# Substitutions in a nanobody against a Nitrospira DUF3786 protein

A binder that lies across exposed β-strands must cover their hydrophobic side chains while satisfying the charged groups among them. The site studied here, on a DUF3786 domain-containing protein from an unclassified Nitrospira, posed this problem with tryptophans and phenylalanines set among lysine, arginine and acidic residues.

Target sequence: MELLDAYTKLQGKLQRYEEQGWITPCSDSEHSRFLAFAEIDLIPLTRRLTTVLQQAGIPAQTIVKLDDNTMWFGLFMDETWTVGVFLQPLDASSMRLTVRFGWDPSIEESHVLLYRRCTRATFASALERCIDRLLIKPPL

Starting nanobody (VHH): DVQLQASGGGSVQAGGSLRLSCVASQNISSFNVMGWYRQVPGSQRERVALINEEGTKYAGSVEGRFTISRDNAKNSIYLQMNNLKPEDSAVYYCRALGPETYWGQGTQVTVSS

Here is the predicted structure of the unmutated complex.
């Protein structure tokens, strides 16, 4: 048995576990996984939704802060950039989606989204549900 | 933890000018929006001016008289207040908003007739 051939079955299992999101490689941080999902899938969907809202006359804006000191993005639906939905990394397996309904004091709800359950379709649906809640909530 | 220090308030005659400053303890580019708010006793705080990388917004009552600006290198925002009126008298607060919200400790502006 060559030393390099030892544990081949385990290597295969670990790779499958990683693909299914049960484990995360040491080289992946909460920021790098968030950044990869955000840039490829999540931000483009968020920008598309922003455009749809703008075409309906809602003053929506996408805000993106992806740098060394801050890591979040969101969609805000008011002219003051305060009411909306935003996402930030939580840990190696998940991100946090926050819905901000109100102003002073801020009224918020937070949800955990697992990367292994997040697809373009499930994320687009989650954003749409957040927007529905923000549009239907009466003032006061 | 983020700290905001507001300064530059004072007393001035109607028609005069003041400049408020707000210094943040961290990089202000990390916030979604910063701004100035004001409050008279017995009332809720009201928005005066907001700024982010995309632009500025003003309350209708101050538009054309007040100018908000930012200086990323100094981690600061400013409010230039011109043609001040007695109704502008209030405690002025700076605010930073991102995933969390932060308030400065107010600075008093008093405009006399």
């Amino acid at each position: 048995m060559e030393l390099l051939d030892a544990y081949t079955k385990l290597q295969g299992k670990l790779q499958r576990y990683e693909e299914q999101g049960w484990i995360t490689p040491c080289s992946d941080s909460e920021h790098s996984r968030f950044l990869a999902f955000a840039e490829i899938d999540l931000i483009p969907l968020t920008r598309r939704l922003t455009t749809v809202l703008q075409q309906a006359g809602i003053p929506a804006q996408t805000i993106v802060k992806l740098d060394d000191n801050t890591m979040w993005f969101g969609l805000f639906m008011d002219e003051t950039w305060t009411v909306g939905v935003f996402l930030q990394p939580l840990d190696a397996s998940s991100m946090r989606l926050t819905v901000r309904f109100g102003w002073d004091p801020s009224i918020e709800e937070s949800h955990v989204l697992l990367y292994r359950r997040c697809t373009r379709a499930t994320f687009a649906s989650a954003l749409e549900r957040c927007i529905d809640r923000l549009l239907i909530k009466p003032p006061l | 933890d983020v700290q905001l220090q507001a300064s530059g308030g004072g007393s001035v005659q109607a028609g005069g000018s003041l400049r408020l400053s707000c210094v943040a303890s961290q990089n202000i580019s990390s916030f979604n929006v910063m701004g100035w708010y004001r409050q008279v006793p017995g009332s809720q705080r009201e928005r005066v001016a907001l700024i982010n990388e995309e632009g500025t917004k003003y309350a209708g009552s101050v538009e054309g008289r007040f100018t908000i600006s930012r200086d990323n290198a100094k981690n600061s925002i400013y409010l230039q207040m011109n043609n001040l009126k007695p109704e502008d008298s209030a405690v002025y607060y700076c605010r930073a908003l991102g995933p969390e919200t932060y308030w400065g400790q107010g600075t008093q502006v008093t405009v006399s007739s």

All structures and outcomes came from a prediction model and may not reflect real binding. Residues are numbered sequentially along each chain, without an antibody numbering scheme. Each variant was made from, and compared with, the best design so far.

## S30L/G55H

In the binder, Ser30 of CDR1 rested against target Thr70, and Gly55 of CDR2 grazed target Trp81. What S30L/G55H produced was weaker predicted binding. The variant had no reliable pose; either larger side chain may have crowded its surroundings.

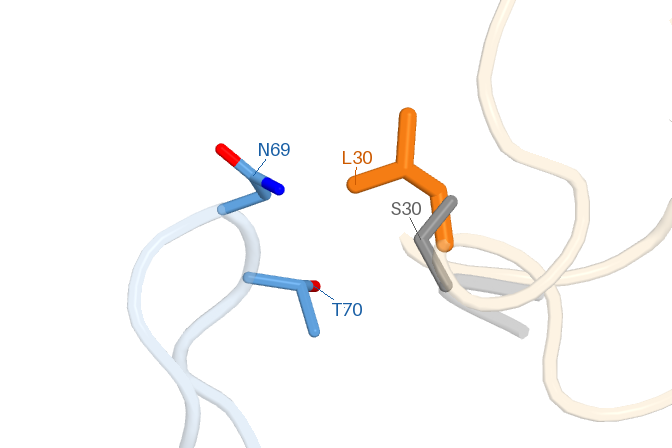
S30L near target Asn69 and Thr70, with the variant laid onto the earlier pose (old side chain gray, new orange, target residues blue). In every panel, a dashed line is a polar contact in that particular model; the text follows the consensus of the predictions, so the two can differ.

## N32V/L97F

Binder Asn32 (CDR1) lay against target Ile63, Trp72 and Phe76 and hydrogen-bonded to the Trp81 backbone, while Leu97 (CDR3) touched target Thr82 and Arg100. Introducing N32V/L97F sharply lowered predicted binding. No dependable pose emerged. Valine cannot make a side-chain hydrogen bond, and phenylalanine adds a rigid ring, so either could have contributed.

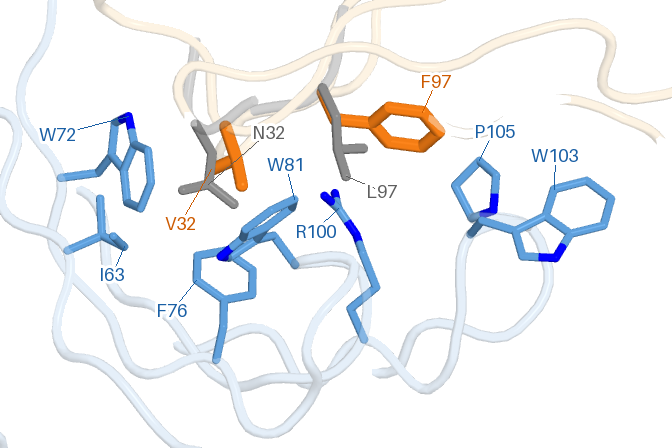
N32V/L97F with target Ile63, Trp72, Phe76, Trp81, Arg100 and Trp103.

## S30D/G98D

Binder Ser30 touched target Thr70, and the backbone of Gly98 (CDR3) hydrogen-bonded to target Arg100. With S30D/G98D, modelled binding dropped steeply. The binder could not be placed with confidence, perhaps because carboxylates are costly to bury without a charged partner.

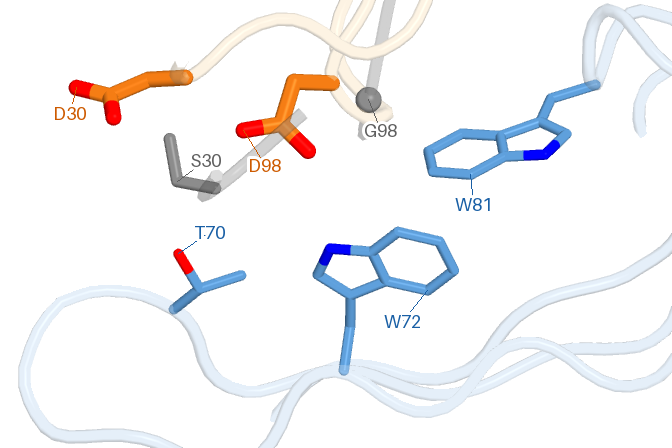
S30D/G98D with target Thr70, Trp72 and Trp81.

## E100W

Binder Glu100 (CDR3) only brushed target Arg100. When the binder took on E100W, its engagement was predicted to be severely impaired. The pose became uncertain. So marginal a contact does not explain the loss, although the large indole may have disturbed the loop.

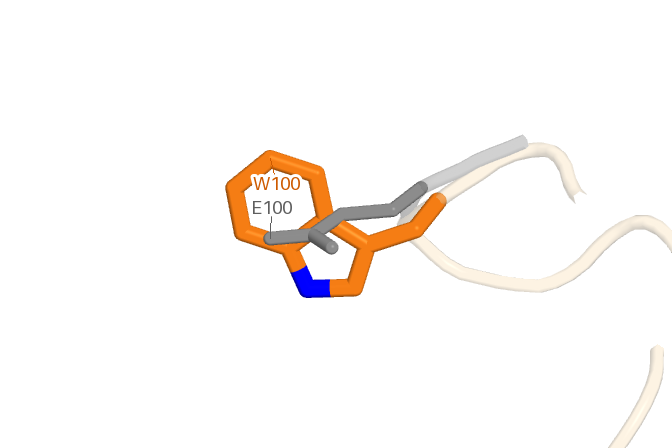
E100W, with no target residue close enough to be drawn.

## N32V

This substitution isolated binder Asn32, with its hydrophobic neighbours and its hydrogen bond to the target Trp81 backbone. Under N32V, the computed interaction was disfavoured, and no clear pose was found. Even in these nonpolar surroundings, the amide's hydrogen bond probably mattered. The loss was smaller than with N32V/L97F, suggesting that Phe97 had added to it.

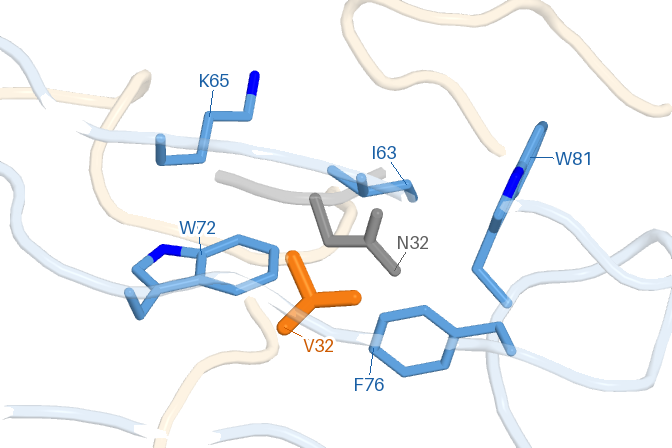
N32V with target Ile63, Lys65, Trp72, Phe76 and Trp81.

## G98D

Here binder Gly98, whose backbone bonded to target Arg100, was changed alone. The result was far weaker predicted binding, with no settled pose. Glycine may permit a close approach or a backbone turn that aspartate cannot. This substitution could account for the S30D/G98D result, leaving the effect of Asp30 unknown.

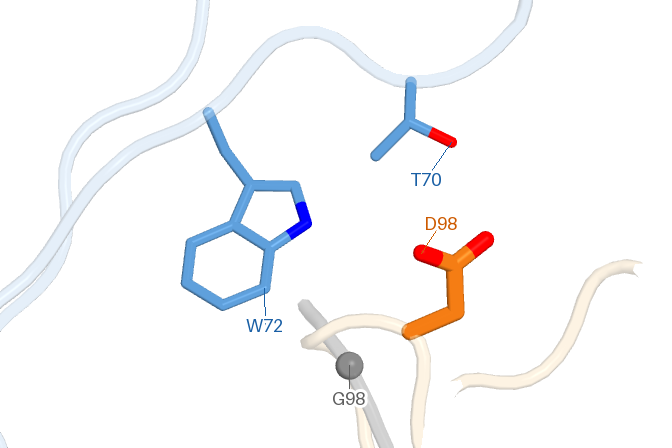
G98D with target Thr70 and Trp72.

## G55K

Binder Gly55 made only glancing contact with target Trp81. Introducing G55K greatly lowered predicted binding and left the pose unresolved. Together with the earlier variant carrying His55, this suggested that CDR2 needs glycine's flexibility or small size here.

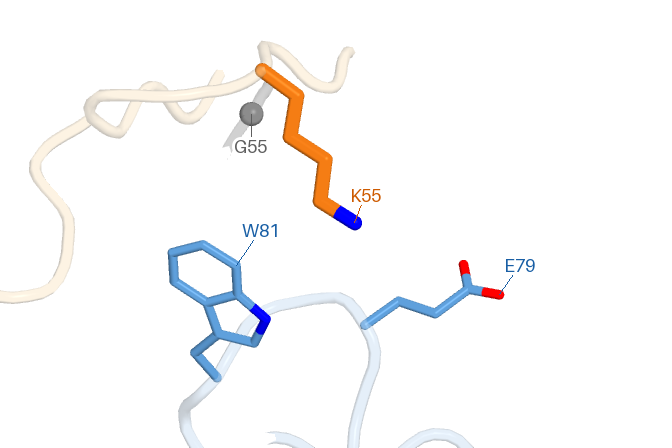
G55K with target Glu79 and Trp81.

## S29D

Binder Ser29 (CDR1) hydrogen-bonded through its backbone to target Lys65. With S29D, modelled binding held about steady. Asp29 kept that bond, presumably because it requires no particular side chain, and formed no salt bridge. The substitution was not retained.

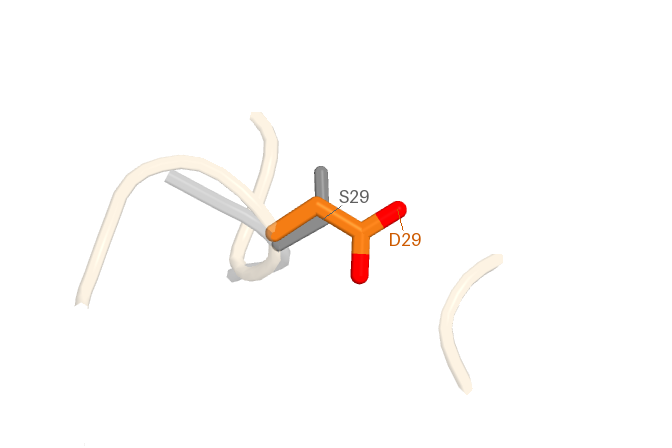
S29D, with no target residue near enough to appear.

## I51L

Binder Ile51 (CDR2) scarcely reached target Trp81. Once the binder took on I51L, its predicted engagement was badly impaired, and no trustworthy pose remained. The contacts do not explain this, but moving the side-chain branch may have upset the packing beneath CDR2.

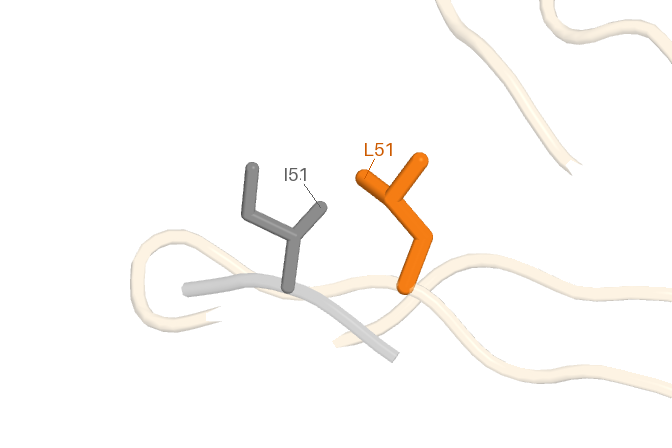
I51L, with no target residue within drawing range.

## E54F

Binder Glu54 (CDR2) lay against target Gln61. Under E54F, the computed interaction was favoured. Phe54 kept the Gln61 contact and also reached target Ile63 and Trp81. Its ring probably covered a hydrophobic patch that suited a carboxylate poorly. This variant became the best design so far.

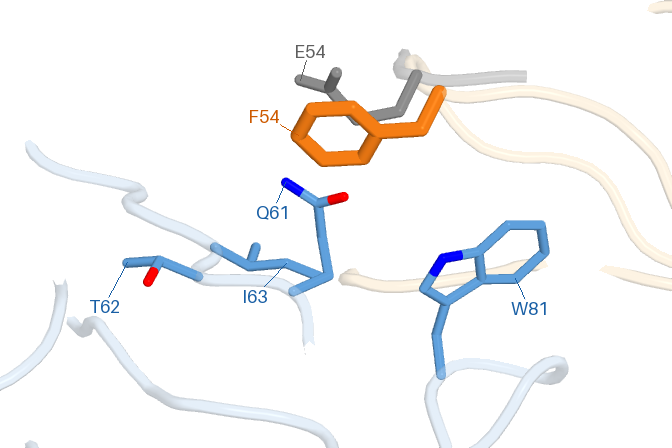
E54F with target Gln61, Thr62, Ile63 and Trp81.

## L50R/N52D

In the binder's CDR2, Leu50 touched target Thr80 and Asn52 touched target Trp81. What L50R/N52D produced on the E54F background was much weaker predicted binding. The model found no convincing pose. Both substitutions put charge where neutral residues had packed, and Asp52 may also have been repelled by nearby target acids, but their effects could not be separated.

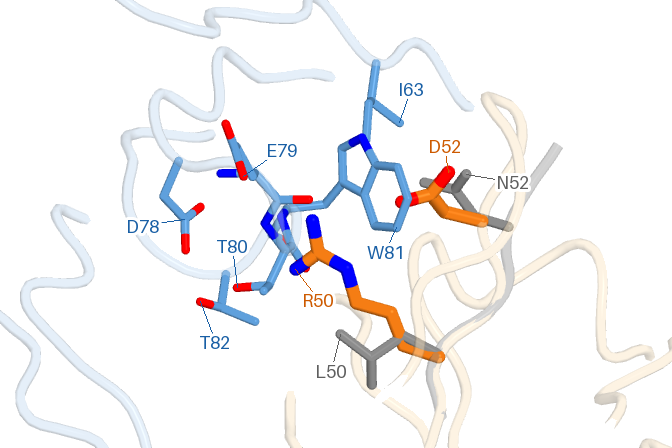
L50R/N52D, laid onto the earlier pose, with target Ile63, Asp78, Glu79, Thr80, Trp81 and Thr82.

## M34L

Binder Met34 (CDR1) had no consistent contact with the target. Introducing M34L raised predicted binding. Leu34 made no steady contact either, so the interface offered no explanation. This position usually faces the nanobody core, where leucine may have supported the loops better. M34L was carried forward with E54F.

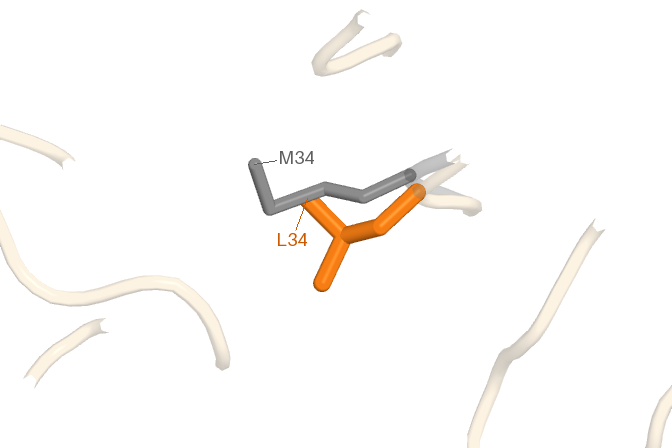
M34L, with no target residue close enough to be shown.

## L97M/E100Y

In the binder's CDR3, Leu97 had packed against target Thr82 and Arg100, and Glu100 had brushed Arg100. With L97M/E100Y, modelled binding rose. Met97 now lay against target Trp103, while Tyr100 lightly touched target Gln88, Arg96 and Trp103. Binder Arg95 also gained a salt bridge to target Asp104, and binder Thr101 met Trp103.

CDR3 appeared to have resettled around Trp103, though neither substitution could be credited alone. Flexible methionine and tyrosine may have fitted where the stiffer Phe97 and larger Trp100 had not. Both substitutions joined the best design so far.

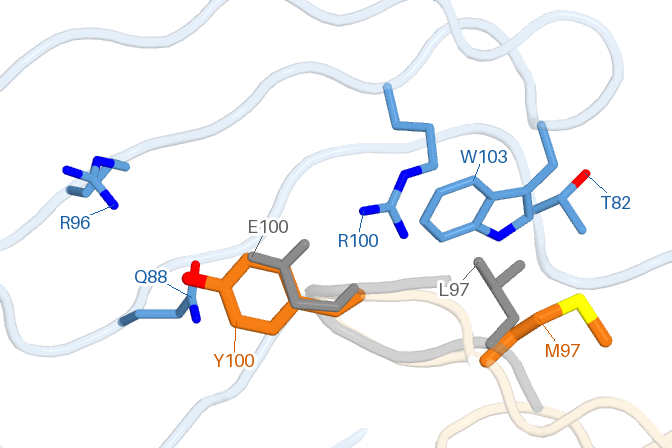
L97M/E100Y with target Thr82, Gln88, Arg96, Arg100 and Trp103.

## S30A/F31L

Binder Ser30 now touched target Thr70 and made a backbone hydrogen bond with target Trp72, while Phe31 (CDR1) skimmed target Lys65 and Trp72. When the binder took on S30A/F31L, its engagement was predicted to be greatly impaired. No firm pose was obtained. Losing either the hydroxyl or the ring may have altered the shape of CDR1.

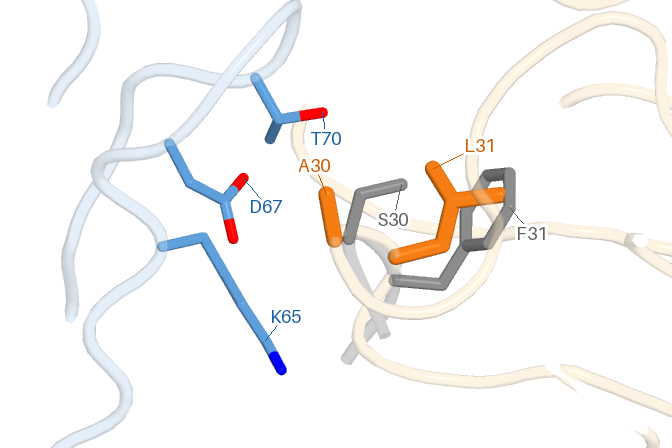
S30A/F31L with target Lys65, Asp67 and Thr70.

## S29H

Binder Ser29 still made its backbone hydrogen bond to target Lys65. Under S29H, the computed interaction was essentially unaffected. His29 preserved the bond, as aspartate had. The contact of binder Phe54 with target Trp81 and a salt bridge from binder Lys57 to target Glu79 were lost, without a clear overall cost. Serine was kept.

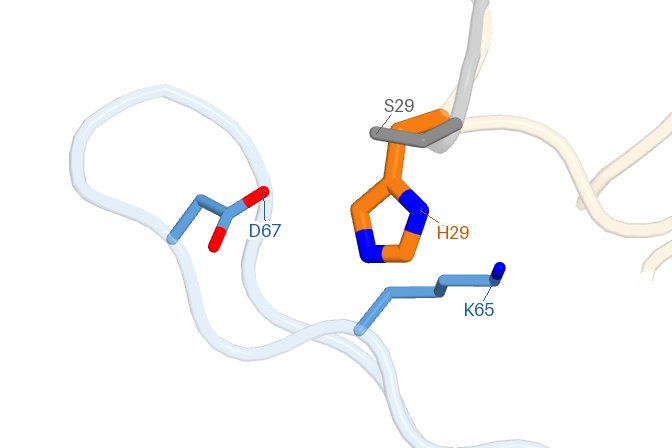
S29H with target Lys65 and Asp67.

## The resulting design

The best design overall carried M34L/E54F/L97M/E100Y. It was predicted to bind far better than the starting nanobody, and its interface was modelled with confidence.

Final sequence: DVQLQASGGGSVQAGGSLRLSCVASQNISSFNVLGWYRQVPGSQRERVALINEFGTKYAGSVEGRFTISRDNAKNSIYLQMNNLKPEDSAVYYCRAMGPYTYWGQGTQVTVSS

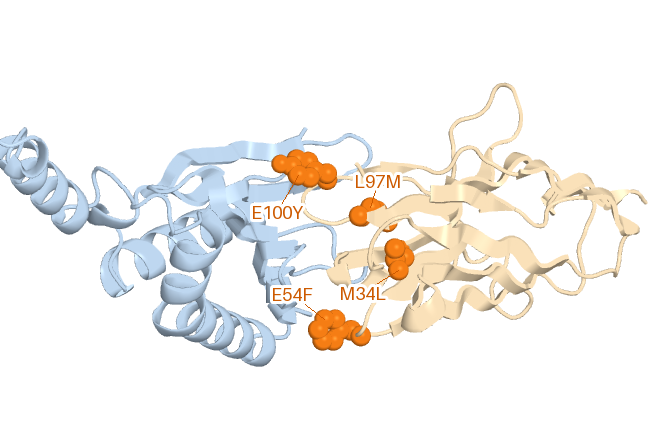
The whole final complex, with the target pale blue, the binder pale orange and the side chains that differ from the start as orange spheres.

## What the target wants from a binder

The predictions favoured covering the target's hydrophobic residues while keeping the polar contacts among them. Around target Ile63 and Trp81, this meant an aromatic ring at binder position 54 and the hydrogen-bonding amide of Asn32, alongside neutral Val33, Leu50 and Asn52. In CDR3, Pro99 lay against target Trp72, Phe86 and Gln88, and the backbones of Gly98 and Pro99 bonded to target Arg100. Met97 and Tyr100 were favoured as a pair near target Trp103.

Binder charges had complementary partners: Glu53 with target Lys65, Lys57 with Glu79, and Arg95 with Asp104. Binder position 29 worked through its backbone and tolerated both replacements, while leucine was preferred at 34 without touching the target.

The predictions argued against replacing binder Gly55, Gly98 or Ile51, and against valine at 32, tryptophan at 100 and probably phenylalanine at 97. They also disfavoured charging positions 50 and 52 together, and every variant that altered Ser30, although that residue was never changed alone.